# A minibinder against a DUF427 domain-containing protein

We start with a helical minibinder of 64 residues, which lays its second and third helices against the loops and strands of its target, a DUF427 domain-containing protein. All the structures and outcomes here are computed, not measured.

The target: MPKAIWNGAVLAESDKCEIVENNYYFPPDAIKREFFKDSSTHTTCGWKGVASYYSVEVDGQVNKDAAWYYPTPKDAAKNIAGYIAFWKGVKVEA

The starting design: MTEEEINSVDPADYPEEMRRFLARMAEIGKGSGMSPEVLSELAYQEFKRRLAERLRRTGQFPQQ

Predicted structure:
């Protein structure tokens, strides 16, 4: 079962991930919200839409913008609407 | 190729080819330090450019 792990904490775990561009996208009900902080960072992808970001905080350590998601994706990416993916040292174990 | 010509192409007409290209670029770009979503956008623009070039070369360029 895929897990996202950072700084000793399991941030997300699900057997219902989508894989897009070799990134695991976790369902929104699979993340442990206490580790996620809102961010004002946004990026635009021409086929997925506008990505929003979370920072991840574990034991007082902050990994800024380590997670992203598409709250209102374009049609070609509708299968990942609200799903969360990780980078910046967050390890995804499948 | 002009920007207008590249932007006239719809990659959604080639979804399987697009997804394969983007997945390959994501794999190649691992370890670059670039955010995956910035890399994704750059790869998407490159795919559009290559697709437009191929359609023009093969006489299949869409009308404006």
């Amino acid at each position: 079962m895929p897990k996202a792990i950072w700084n000793g904490a399991v941030l997300a775990e699900s057997d219902k991930c989508e894989i897009v561009e070799n990134n695991y996208y976790f369902p929104p009900d699979a993340i442990k919200r206490e580790f996620f902080k809102d961010s004002s960072t946004h990026t635009t992808c021409g086929w997925k839409g506008v990505a929003s970001y979370y920072s991840v905080e574990v034991d007082g350590q902050v990994n800024k913008d380590a997670a992203w998601y598409y709250p209102t994706p374009k049609d070609a990416a509708k299968n990942i609407a609200g799903y969360i993916a990780f980078w910046k040292g967050v390890k995804v174990e499948a | 190729m002009t920007e207008e010509e590249i932007n006239s192409v719809d990659p959604a007409d080639y979804p399987e080819e697009m997804r394969r290209f983007l997945a390959r670029m994501a794999e190649i770009g691992k370890g670059s330090g670039m955010s995956p979503e910035v890399l994704s956008e750059l790869a998407y623009q490159e795919f559009k450019r290559r697709l437009a070039e191929r359609l023009r070369r093969t006489g299949q360029f869409p009308q404006q």

On binder helix 2, M18, R19 and L22 gather around target W47, and R19 also hydrogen-bonds to the backbone of target A76. Binder L22 and A26 rest against target E21, while binder E27 hydrogen-bonds to target N22.

Around the corner, binder S35 and P36 meet target W87, with P36 also touching target W68. Along helix 3, binder E37 sits among target K48, W68 and Y70, binder S40 hydrogen-bonds to target E21 and K48, and binder E41 and Y44 cover the target's stretch from C45 to W47.

Each variant is made from the best design so far and compared with it.

## Around target G46 and W47

We begin with E27R/E41F, and the predicted interface is far less stable than the starting design's. Originally, E27 hydrogen-bonds to target N22, while E41 lies against target C45 and hydrogen-bonds to the G46 backbone. One substitution reverses a charge, and the other replaces a polar group with a bulky ring. The variant cannot be placed reliably on the target, and we cannot say which change is responsible. We keep the starting design.

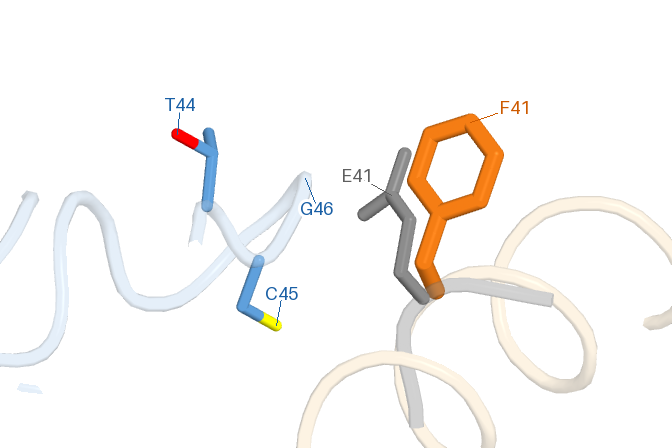
E41F beside target T44, C45 and G46, with the old side chain in gray, the new one in orange and the target's residues in blue. Here and below, any dashes link polar atoms that lie close in one sampled model; the discussion ignores those that don't recur across predictions.

Our summary for A12T: a large predicted improvement. Alanine in this binder loop has no lasting contact with the target, whereas threonine rests against target A76. Its slightly larger, branched side chain probably closes a gap at the edge of the interface. We carry A12T forward.

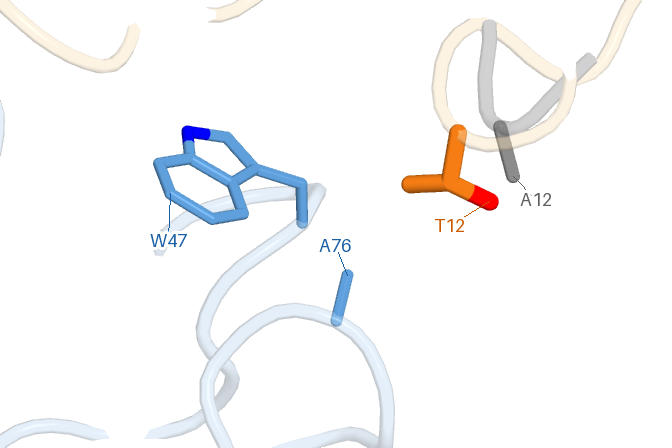
A12T, shown with target W47 and A76.

For the M18F variant, we'd expect binding to be much weaker than that of the best design so far. Both side chains reach from helix 2 to target W47. Elsewhere, though, binder T12 leaves target A76, and a hydrogen bond that the A12T design makes from its A23 backbone to target N22 disappears. The rigid ring may shift the binder where a flexible methionine can adapt. M18 stays.

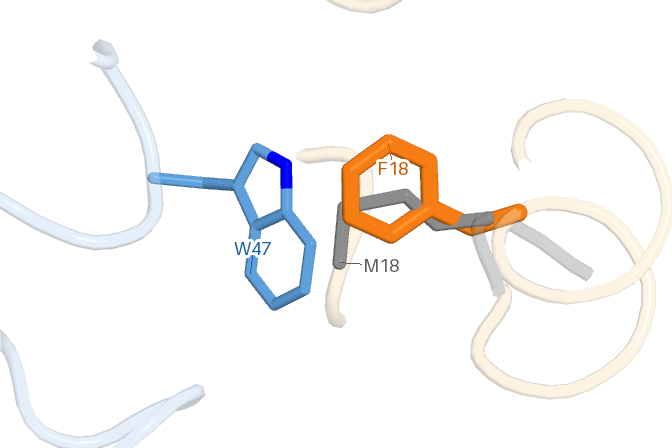
M18F next to target W47.

Pair that substitution with another, M18F/A23L, and the modelled interface is again far less stable. F18 still meets target W47. L23, further along helix 2, leans on target E21 and N22 in place of alanine's backbone hydrogen bond, while binder T12 and A26 lose target A76 and E21, respectively. Leucine's new contacts evidently don't make up for the phenylalanine, and we keep neither.

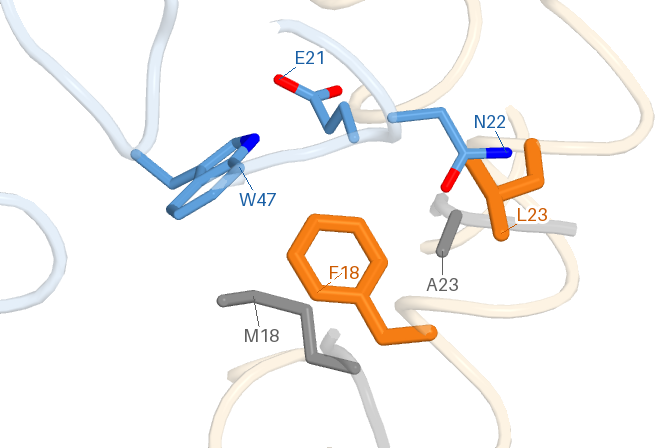
M18F/A23L with target E21, N22 and W47.

## Helices 2 and 3 against the target's tryptophans

In short, E37V is a predicted setback. On helix 3, the glutamate forms a salt bridge with target K48, and both presses against and hydrogen-bonds to target W68 and Y70. Valine retains only the packing against W68. It does remove a negative charge close to target E21, but the polar network seems to be worth more than that relief. E37 stays.

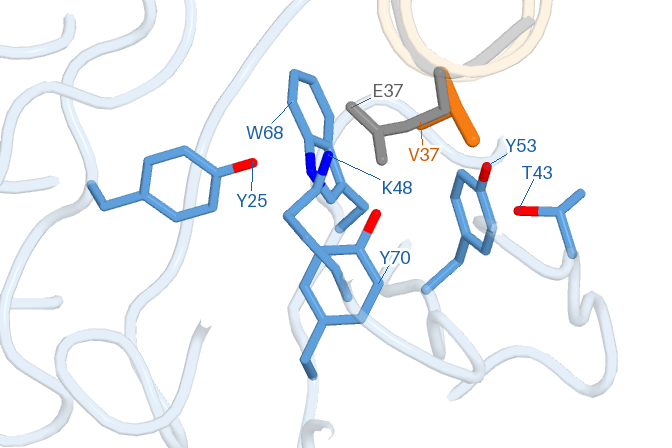
E37V among target residues including K48, W68 and Y70.

One turn along, with E41M, we'd expect much weaker binding. Glutamate's contact with target C45 and its hydrogen bond to the G46 backbone both go, and methionine only grazes target T44. An exposed backbone generally needs a polar partner when water is displaced, and methionine is probably a poor stand-in. We set it aside.

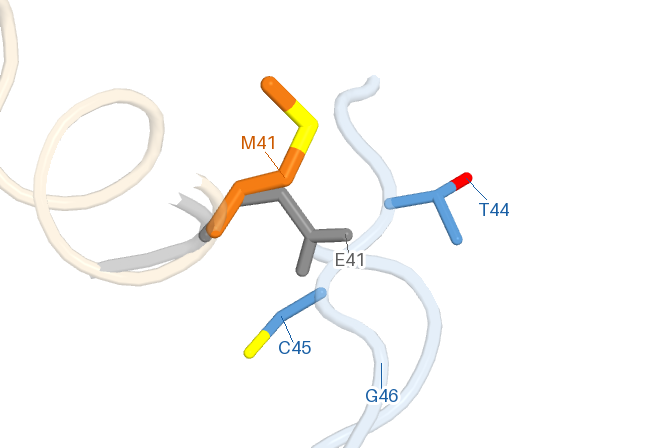
E41M near target T44, C45 and G46.

After E41N, the modelled interface is plausibly as stable as before. Asparagine lies against target T44 and C45 and preserves the hydrogen bond to the G46 backbone, although binder A23 loses its bond to target N22. Compare this with methionine, and the likely lesson is that position 41 needs hydrogen bonding more than it needs charge. With no gain, we stay with E41.

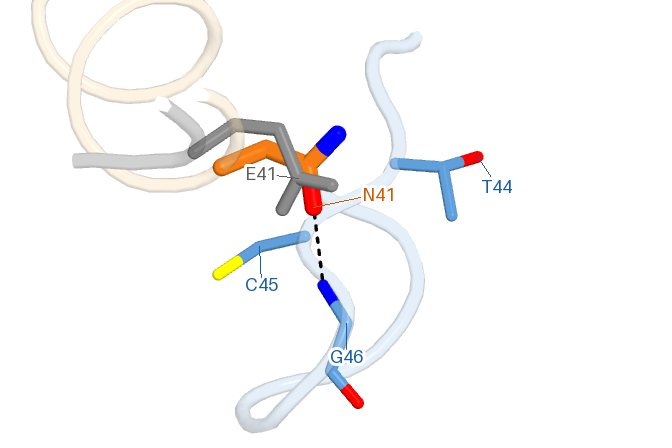
E41N near target T44, C45 and G46.

Back on helix 2, M18V amounts to a large predicted setback. Methionine reaches target W47, but the shorter valine makes no consistent contact. Binder T12 also comes away from target A76, and binder A23 from its bond to target N22. Taken with phenylalanine, this suggests that the position needs both length and flexibility, so methionine remains.

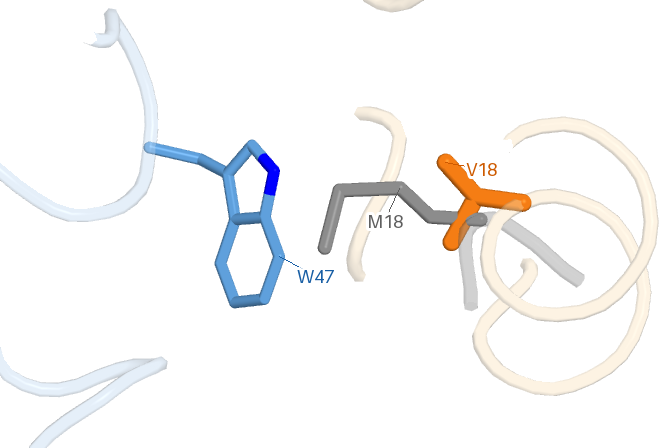
M18V next to target W47.

For P36V, we'd expect binding to be far weaker. At the start of helix 3, valine touches target W68 and W87 just as proline does. The bond from binder A23 to target N22 is lost, but E41N loses it without a penalty, so the contacts don't explain this result. Perhaps proline's constrained backbone helps set the start of the helix. We keep it.

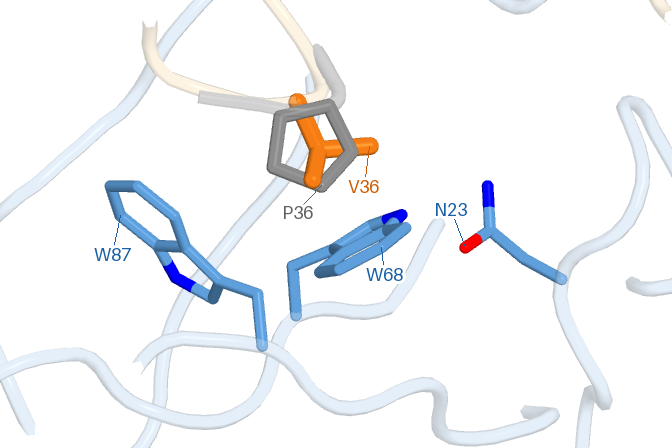
P36V with target N23, W68 and W87.

The interface after E37L/S40A is predicted to be much less stable. Leucine settles against target Y53 and W68 but gives up glutamate's salt bridge and hydrogen bonds. Alanine merely brushes target E21 and K48, to which serine hydrogen-bonds. Stripping polar partners from these charged residues is a likely cost, consistent with E37V, although we cannot separate the two substitutions. Neither goes forward.

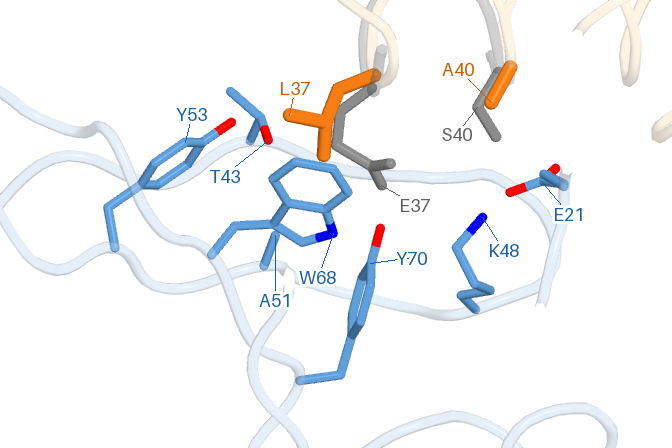
E37L/S40A among target residues including E21, K48, Y53, W68 and Y70.

Our summary for L22M/K30P: a large predicted setback. On helix 2, leucine spans target E21 and W47, while methionine holds only E21. In the following loop, proline loses lysine's faint touch on target N22. The cause could be reduced cover over W47, a loop strained by proline, or both. The best design so far is unchanged.

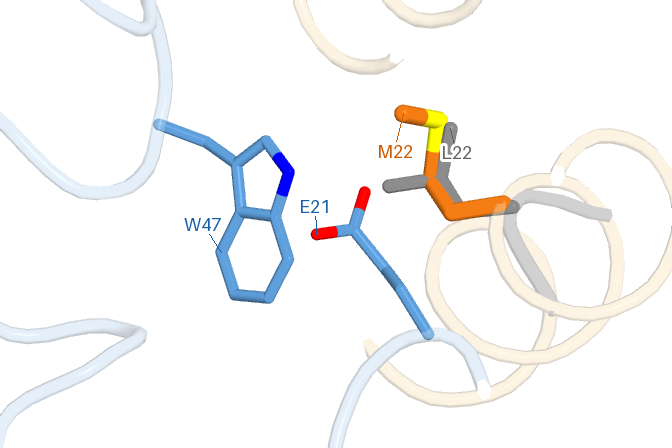
L22M beside target E21 and W47.

With R19E/Y44W, we'd expect weaker binding. Glutamate loses arginine's hydrogen bond to the target A76 backbone, while tryptophan covers target G46 and W47 as tyrosine does. Elsewhere, binder M25 takes over from L22 against target E21, binder T12 leaves target A76, and binder A23 loses its bond to target N22. It looks as though the binder sits differently, but we can't assign that to either substitution. We drop both.

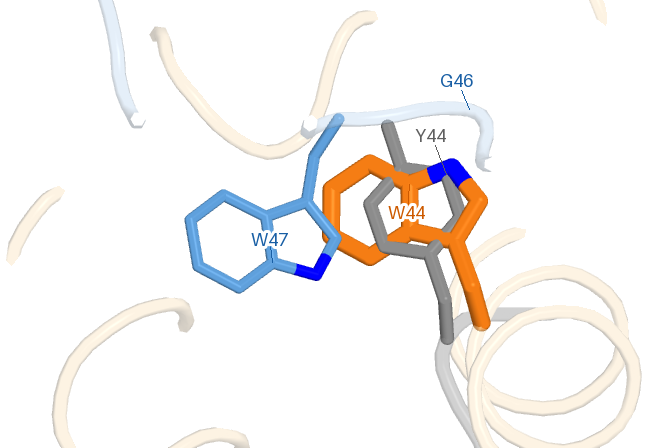
Y44W beside target G46 and W47.

## Target W87 and the binder's outlying positions

After S35A/F61L, the modelled interface is plausibly more stable. In the loop before helix 3, alanine rests on target W87, as serine does. Position 61, in the binder's tail, has no persistent target contact with either side chain. A methyl group may suit the tryptophan better than a hydroxyl does, but the contacts are unchanged and neither substitution is tested alone. Both join A12T in the best design so far.

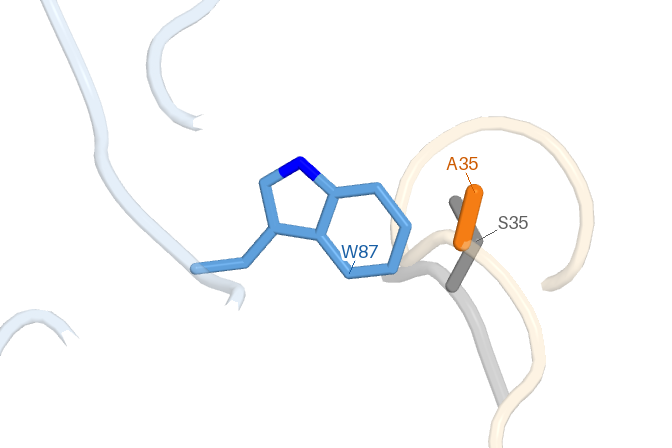
S35A next to target W87.

N7D comes out as a neutral change in the prediction. This position is on helix 1, and neither asparagine nor aspartate engages the target, so the added charge is presumably too remote to matter. We retain N7.

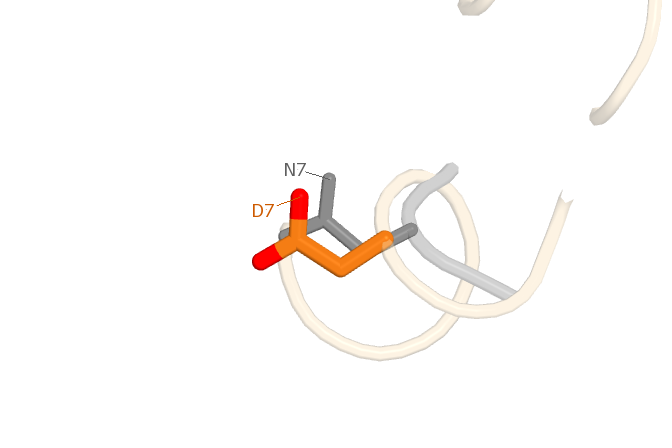
N7D, with no target residue close enough to be drawn.

## Across the face, from target N22 to A76

For the Y44S variant, we'd expect binding to be much weaker. Tyrosine extends from helix 3 over target G46 and W47, whereas serine scarcely reaches W47. Glycine leaves room for a broad ring to lie close to the backbone, and losing that packing probably explains the drop. Y44 stays.

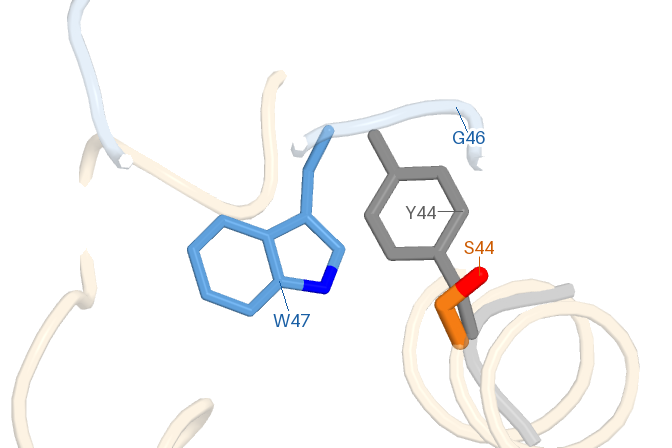
Y44S beside target G46 and W47.

The predicted interface after A23M is about as stable as before. In the best design so far, this helix 2 alanine only skims target E21 and N22, and methionine skims just N22. The longer side chain apparently finds little to hold, so we keep alanine.

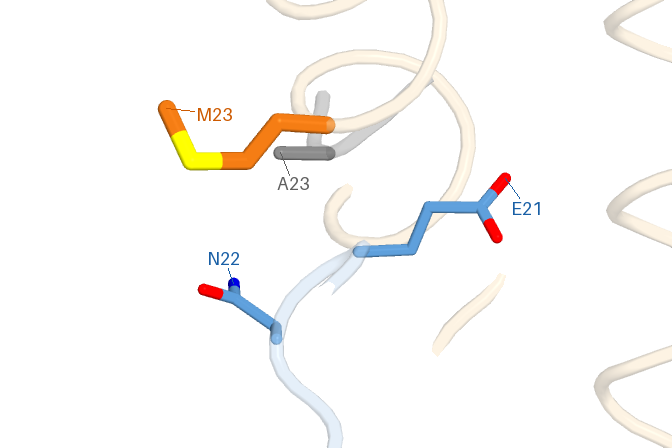
A23M near target E21 and N22.

Summing up P36W: a large predicted setback. Proline nestles against target W68 and W87, but with tryptophan no trustworthy bound arrangement emerges. The big ring may simply not fit. Since the much smaller valine also fares badly, proline's particular shape probably matters as well as its size, and it stays.

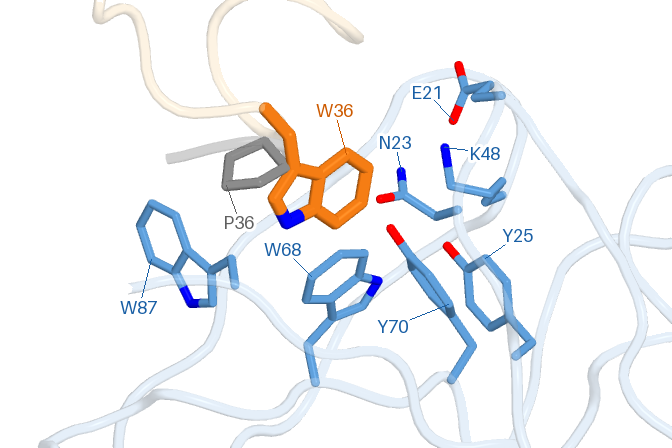
P36W among target residues including K48, W68, Y70 and W87.

For R19T, we'd expect binding on par with the best design so far. Arginine's hydrogen bond from helix 2 to the target A76 backbone disappears, and threonine puts no contact in its place. That bond seems to add little, perhaps because pinning down a long, flexible side chain has its own cost. We leave R19 as it is.

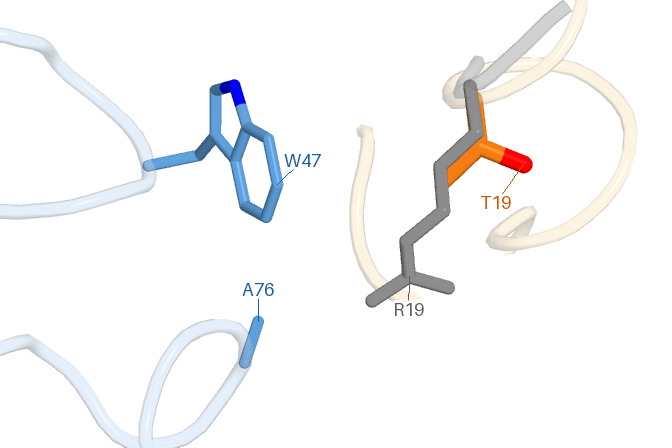
R19T with target W47 and A76.

After E3Q/P15Y, the computed interface is far less stable. Position 3, on helix 1, stays clear of the target either way. P15, at the start of helix 2, has no regular target contact, and tyrosine there makes only glancing contact with target W47 and A76. These contacts don't account for the loss. Proline may help shape the turn into helix 2, but the pair leaves that unproven, and we keep neither substitution.

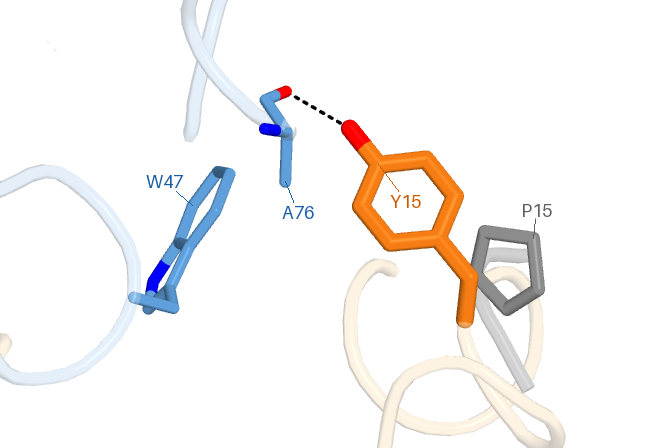
P15Y with target W47 and A76.

## The whole interface

The best design overall carries A12T/S35A/F61L. It is predicted to bind far better than the starting design, and its interface is modelled with confidence.

Its sequence: MTEEEINSVDPTDYPEEMRRFLARMAEIGKGSGMAPEVLSELAYQEFKRRLAERLRRTGQLPQQ

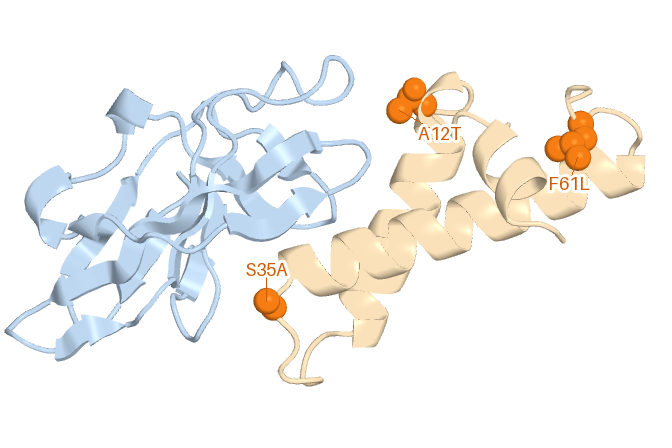
The whole final complex, with the target in pale blue, the binder in pale orange and the side chains that differ from the start as orange spheres.

So what does this target want from a binder? Around target W47, the predictions favor close packing: a long, flexible methionine at binder position 18, an aromatic ring at 44, and possibly leucine at 22, which is changed only in a pair. Against target W68 and W87, they favor proline at 36. At the edge, they favor threonine at 12, reaching target A76, while alanine at 35 and leucine at 61 are supported together.

Between those patches, the predictions favor polar partners. That means glutamate at binder position 37 for target K48, W68 and Y70, probably serine at 40 for target E21 and K48, and glutamate or asparagine at 41 for the target's G46 backbone. Binder positions 7, 19 and 23 each tolerate the single substitution tried there.

What the predictions disfavor is making 37 or 41 hydrophobic, shortening or stiffening the side chain at 18, shrinking the ring at 44, and replacing the proline at 36.